# A nanobody against a bacterial DUF427 domain-containing protein

Target sequence: MKINYDDHVLADSDRTVIVENNHYFPREDVDMEHLVKSDTQYTCPWKGAATYYSVKYGDKIMKDAAWSYEEPKEKAKHIAGHLAFDRKLI

Starting nanobody: QVQLVESGGGSVQPGGSLRLSCVVSGYTSNILSVGWFRQVPGKGLEWVSGIDWYNGYPYYADSVKGRFTISQDNAKNTVYLQMNSLKPEDTAMYYCAAYVSIGGGGRGKFYWGKGTQVTVSS

Predicted structure:
Amino acid sequence: MKINYDDHVLADSDRTVIVENNHYFPREDVDMEHLVKSDTQYTCPWKGAATYYSVKYGDKIMKDAAWSYEEPKEKAKHIAGHLAFDRKLI
Amino acid sequence: QVQLVESGGGSVQPGGSLRLSCVVSGYTSNILSVGWFRQVPGKGLEWVSGIDWYNGYPYYADSVKGRFTISQDNAKNTVYLQMNSLKPEDTAMYYCAAYVSIGGGGRGKFYWGKGTQVTVSS
């Protein structure tokens, strides 16, 4: 699966994990250089606290277009550190 | 909105089995997952098990792995929790909960049933 922003590849992986209808990409398959950590707060009761990232490419920013569970609860341990992307990028 | 009706609770001796059912109705198109929480009076909610609504993948708390099995019947919009090898510490009010999408960013909100009591005692 490949995630683009304009003509830039943000993520490309054949090893995504699907959880709750979202593809979670291994972090090594994601262009982290164009992701900027956000101060957005959200906690899923069974996955844990989500870390949000905005996509920054050139002078454009797409706020909170990606998220990750860095220290997930038990249910989500298999996607720890993986990134999912907003449907607008898919 | 989404409505959840639990059934199948009751009293059982240690080592016994019970099967809980959760019938999901109303507006179901945005459900991400359905699961079970439990609560002993005076304590907080404990997550027990959940099932991915999209692909049917089951998840379990460590305290119930190997003893409980969650499943779904897509045709009936029903989620089941088969509870085997029950222990006194499994005694609680069991709540079915649906995790429903509230927009982008993978965010959701829980809708809760009224609960069904499970009592494990001699």

The site combines strand residues of the target, including Tyr42, Tyr52 and Trp67, with loop residues such as Glu20, Pro45 and Trp46, and the helical Arg87. Numbering runs sequentially along each chain, without an antibody scheme.

All structures and changes in binding here come from calculation, not experiment. Each candidate is compared with the working design, the best so far. Initially that is the starting nanobody, which the model cannot place confidently on the target.

## The CDR3 loop

What happens when the binder's CDR3 takes glycine 106 to leucine and arginine 107 to lysine? The candidate is predicted to bind worse. It adds a hydrophobic side chain and keeps the positive charge, but without a reliable pose neither can be tied to a contact.

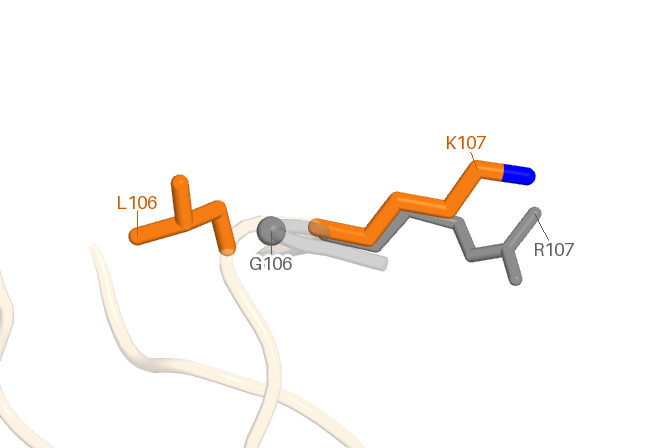
Glycine 106 to leucine and arginine 107 to lysine, with the old binder overlaid on the new pose and no target residue near enough to draw; close-ups show old side chains gray, new ones orange and target residues blue. These views use one predicted model apiece and draw its polar contacts as dashes; some don't hold up in repeat predictions, and the text doesn't count them.

How does glycine 103 to lysine fare in the same loop? The calculation disfavors it. A long, charged side chain replaces a flexible glycine, and the binder's placement remains uncertain.

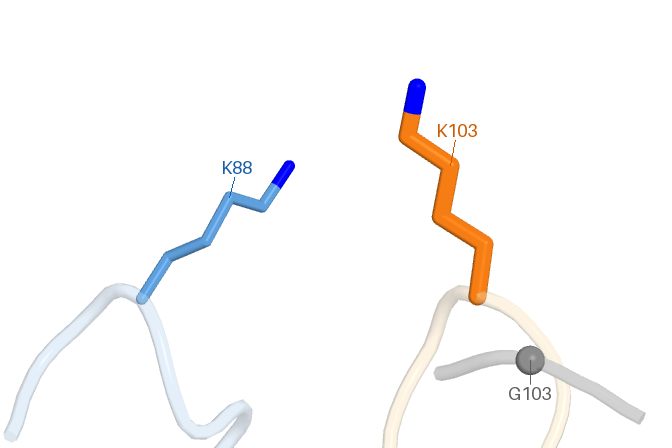
Glycine 103 to lysine, with target Lys88.

What about glycine 108 to valine? This is a predicted loss. Branched valine allows fewer backbone shapes than glycine, a possible cost that no dependable structure confirms.

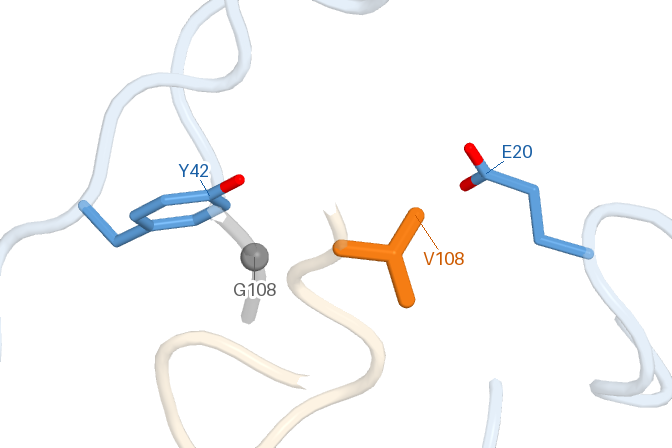
Glycine 108 to valine, with target Glu20 and Tyr42.

What does glycine 106 to phenylalanine do? Binding becomes less likely, by the model. The ring offers a broad hydrophobic surface, but no convincing pose emerges.

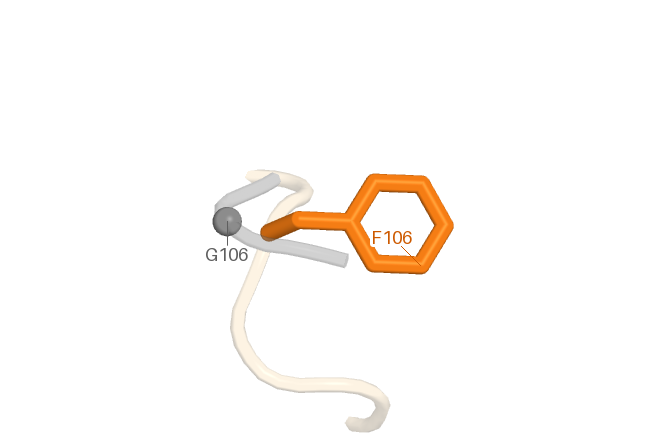
Glycine 106 to phenylalanine, with the old binder overlaid on the new pose and no target residue in range.

How do glycine 105 to isoleucine and phenylalanine 110 to serine work together? They are predicted to bind worse. CDR3 gains bulk at one position and loses a ring at another, and with the pose unresolved, neither can be singled out.

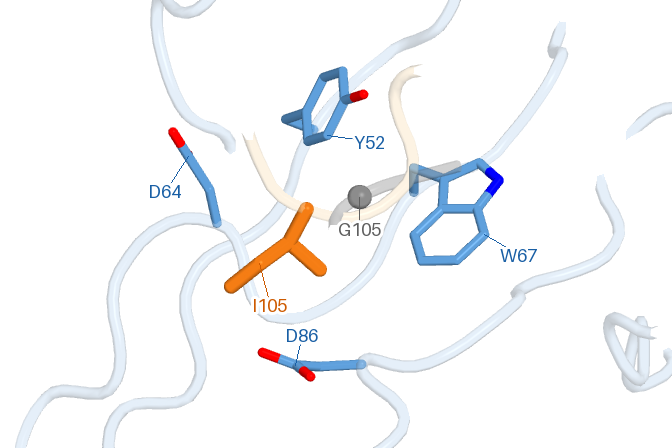
Glycine 105 to isoleucine, with target Tyr52, Asp64, Trp67 and Asp86.

## CDR1 and its neighboring loops

What follows from glycine 35 to valine in CDR1, with arginine 107 to glycine in CDR3? The pair is disfavored by the calculation, and there are no trustworthy contacts to explain why. The starting nanobody remains the working design.

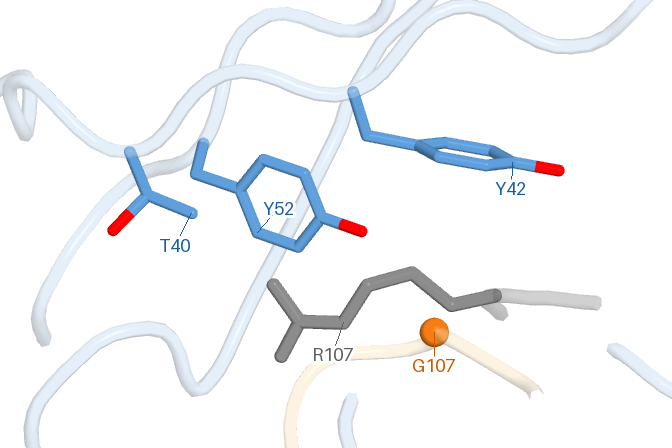
Arginine 107 to glycine, with target Thr40, Tyr42 and Tyr52.

How does serine 33 to threonine in CDR1 fare with tyrosine 59 to glycine in CDR2? The result is a predicted loss. Position 33 keeps its hydroxyl, position 59 loses its ring, and the binder still finds no settled position.

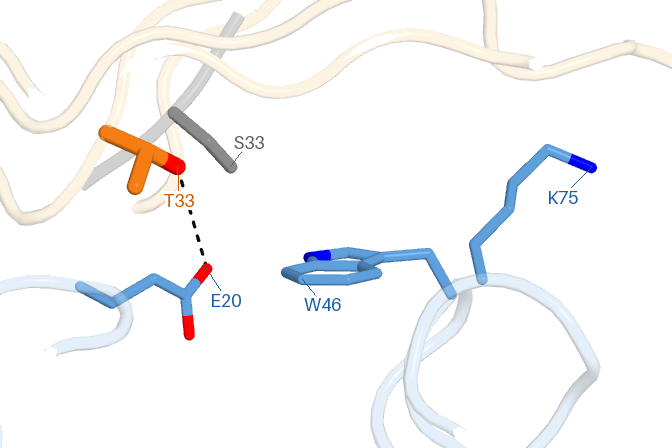
Serine 33 to threonine, with target Glu20, Trp46 and Lys75.

And serine 33 to threonine with tyrosine 59 to phenylalanine? This candidate is predicted to bind better and becomes the working design. A confident pose appears: binder Thr33 hydrogen-bonds to target Glu20 and rests against Trp46, while binder Phe59 lies against target Trp46 and Lys75.

Threonine suits this spot by offering both a hydroxyl and a methyl group. The previous candidate also carries it, so the ring at 59 appears to matter, though neither substitution is tested alone.

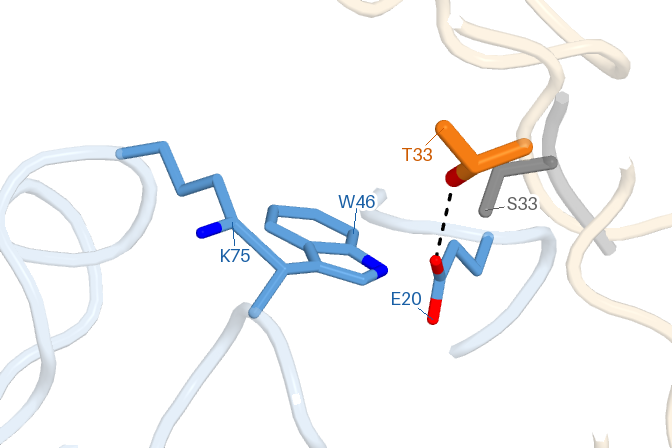
Serine 33 to threonine in the Phe59 candidate, with target Glu20, Trp46 and Lys75.

## CDR3 and the target's strands

What does arginine 107 to lysine do by itself? Predicted binding is about unchanged, and the substitution is not kept. Both side chains lie against target Tyr42 and Tyr52, but only arginine hydrogen-bonds to Tyr52. A long chain along the rings may matter more than that bond.

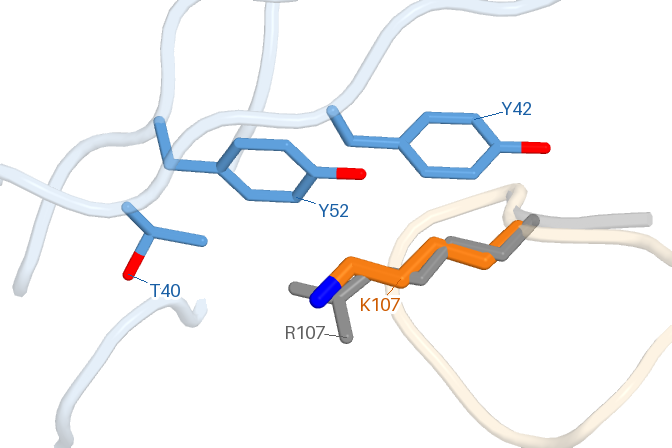
Arginine 107 to lysine, with target Thr40, Tyr42 and Tyr52.

What if glycine 103 to lysine accompanies arginine 107 to lysine? The candidate is predicted to bind far worse, and the pose becomes unreliable. Since Lys107 alone is tolerated, suspicion falls on position 103, although its glycine has no steady target contact.

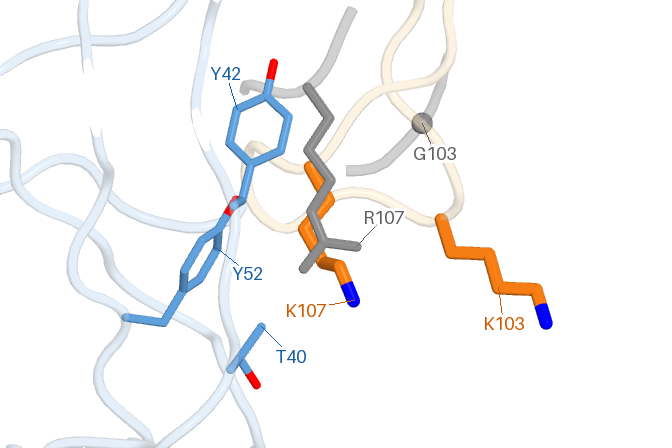
Arginine 107 to lysine and glycine 103 to lysine, with target Thr40, Tyr42 and Tyr52.

How does glycine 103 to lysine fare alone in this working design? It gives a large predicted loss, again leaving no dependable pose. Lys103 is therefore enough to cause the drop here, perhaps by altering the loop's shape.

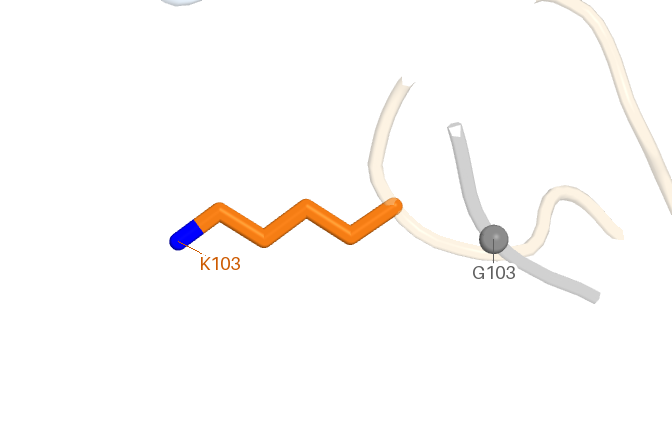
Glycine 103 to lysine, with no target residue close enough to draw.

What comes of glycine 105 to serine with arginine 107 to lysine? The calculation favors the pair, and both enter the working design. Binder Ser105 keeps glycine's backbone hydrogen bond to target Tyr52, while Lys107 stays against Tyr42 and Tyr52 without arginine's hydrogen bond. Binder Gly104 gains a backbone-to-backbone hydrogen bond with target Arg87, and binder Tyr99 loses contact with target Pro45.

Because Lys107 alone is neutral, serine probably drives the gain, possibly by steadying the loop.

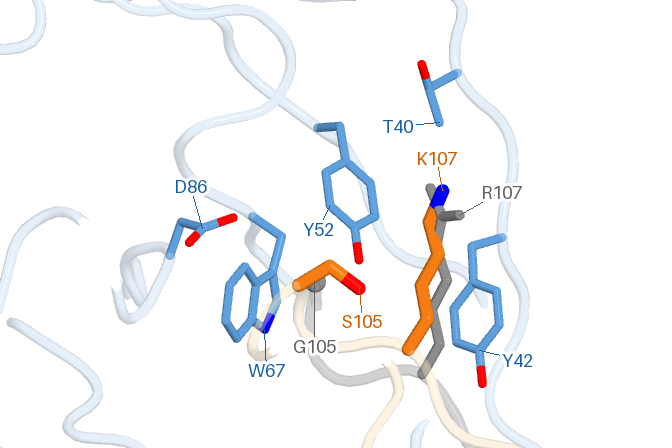
Glycine 105 to serine and arginine 107 to lysine, with target Tyr42, Tyr52, Trp67 and Asp86.

## Across the three loops

What is the effect of threonine 33 to asparagine with serine 105 to proline? Binding is much less likely, by the model, and the pose is no longer credible. Asparagine may not reproduce threonine's fit against target Glu20 and Trp46, while proline constrains a backbone that hydrogen-bonds to target Tyr52. Either could be responsible.

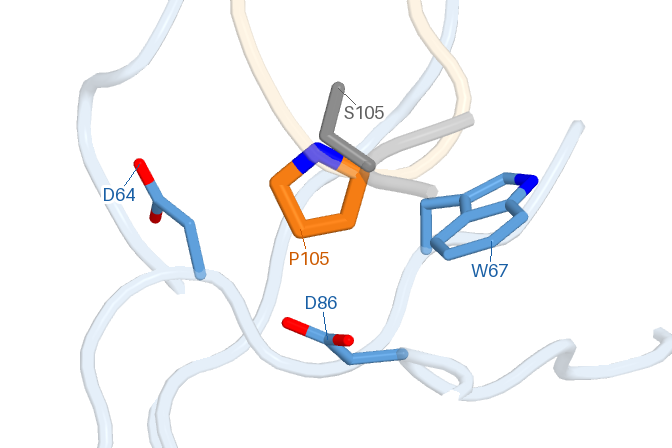
Serine 105 to proline, with target Asp64, Trp67 and Asp86.

How about valine 34 to isoleucine in CDR1? The calculation sees essentially no difference, so valine stays. Neither residue touches the target consistently, which fits a small hydrophobic change having little effect.

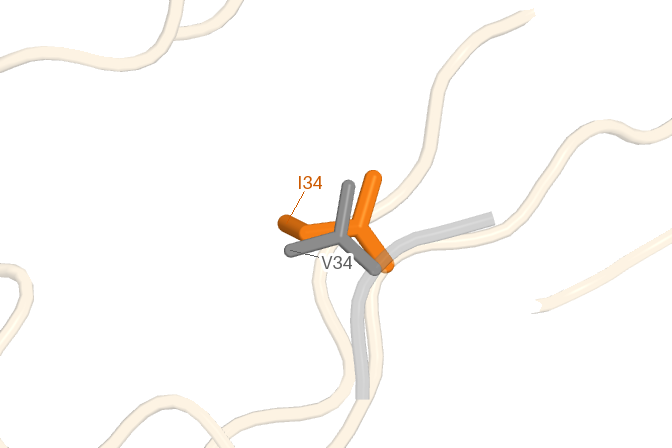
Valine 34 to isoleucine, with no target residue in range.

What happens with tyrosine 57 to isoleucine in CDR2 and phenylalanine 110 to leucine in CDR3? This is a predicted gain, and both are carried forward. Position 57 has no lasting target contact before or after. Binder Phe110 touches target Pro45 and Trp46, whereas Leu110 touches only Trp46. Leucine evidently serves as a hydrophobic partner there, but the contacts neither explain the gain nor assign it to one substitution.

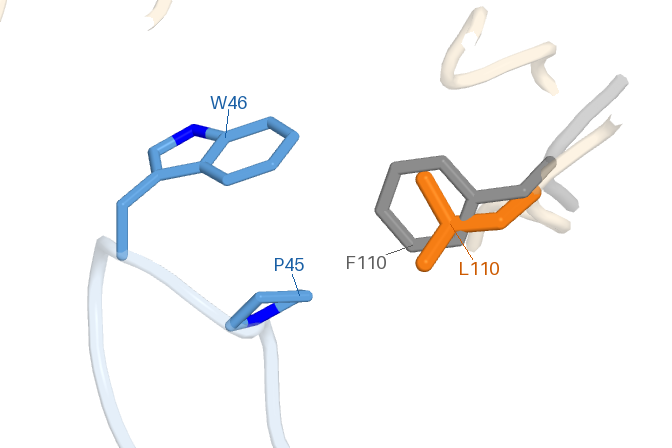
Phenylalanine 110 to leucine, with target Pro45 and Trp46.

## Along the CDR3 backbone

How do glycine 106 to aspartate and glycine 108 to proline fare? They are strongly disfavored by the calculation. Binder Gly106 only grazes target Tyr42, Tyr52, Trp67 and Tyr69, while Asp106 presses on Trp67. Pro108 touches target Tyr42 but lacks glycine's backbone hydrogen bond to it.

The pose shifts. Binder Thr33 and Phe37 leave target Trp46, binder Tyr99 trades Glu20 for Pro45, and binder Trp47 and Tyr54 gain contacts with Pro45 and Glu20, respectively. A charge among aromatic rings and proline's missing backbone NH are both plausible causes of the loss.

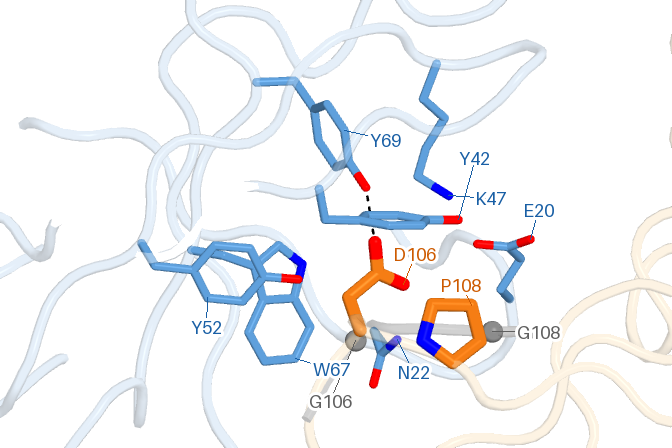
Glycine 106 to aspartate and glycine 108 to proline, with target Tyr42, Tyr52, Trp67 and Tyr69.

What does glycine 103 to lysine do in the present working design? It is predicted to bind better and is kept. Neither residue makes a steady target contact, so contacts do not explain the reversal. The substitutions since adopted at 57, 105, 107 and 110 may change how the loop accommodates lysine.

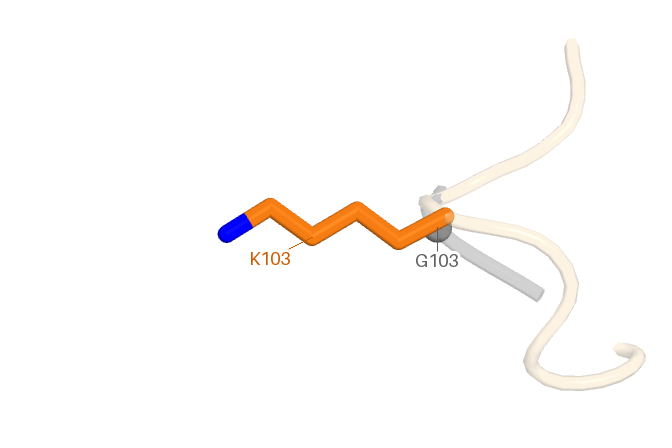
Glycine 103 to lysine, with no target residue near enough to show.

What about serine 105 to glutamine? The candidate is predicted to bind far worse and is dropped. Serine's backbone hydrogen-bonds to target Tyr52, whereas glutamine leaves the pose in doubt. Its longer side chain may not fit here.

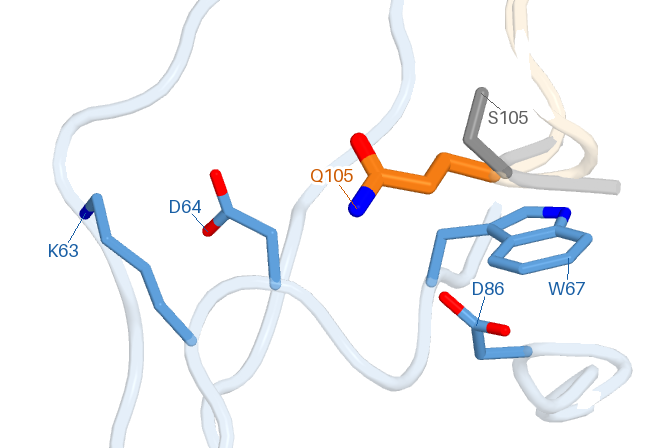
Serine 105 to glutamine, with target Lys63, Asp64, Trp67 and Asp86.

## The whole interface

The best design carries Thr33, Ile57, Phe59, Lys103, Ser105, Lys107 and Leu110. It has a confident modelled interface and is predicted to bind far better than the start.

Final nanobody: QVQLVESGGGSVQPGGSLRLSCVVSGYTSNILTVGWFRQVPGKGLEWVSGIDWYNGIPFYADSVKGRFTISQDNAKNTVYLQMNSLKPEDTAMYYCAAYVSIKGSGKGKLYWGKGTQVTVSS

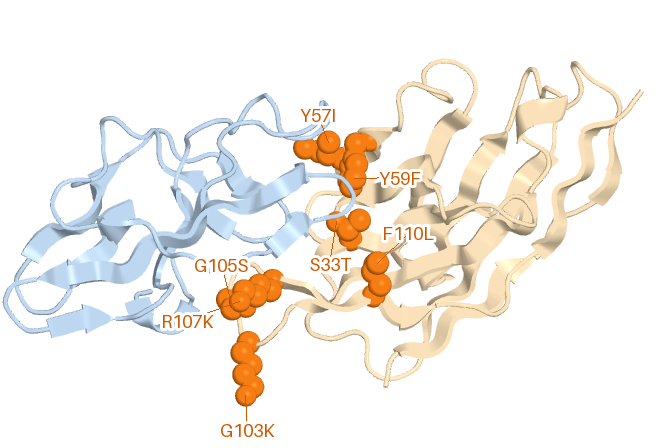
The final complex, with the target pale blue, the binder pale orange and side chains that differ from the start as orange spheres.

The predictions favor surrounding target Trp46 with nonpolar surface from binder Thr33, Phe37, Trp47, Phe59, Tyr99 and Leu110. Position 59 appears to need its ring, while leucine suffices at 110. Target Glu20 takes hydrogen bonds from Thr33's side of the interface, with Thr33 bonding to the residue and binder Asp52 to its backbone. In the framework, Lys65 forms a salt bridge with target Glu74, although binder Asp62 puts a like charge nearby.

Target Tyr42 and Tyr52 suit a long side chain at binder position 107, either lysine or arginine, and Tyr42 also hydrogen-bonds to binder Tyr99. Around 107, the calculation favors small residues: Gly104, Ser105 and Gly108 make backbone hydrogen bonds to target Arg87, Tyr52 and Tyr42, respectively.

The predictions argue against anything larger than serine at 105 and against replacing Gly106 or Gly108, though several of those substitutions are tested only in pairs. Lysine at 103 is favored only with the other adopted substitutions in place.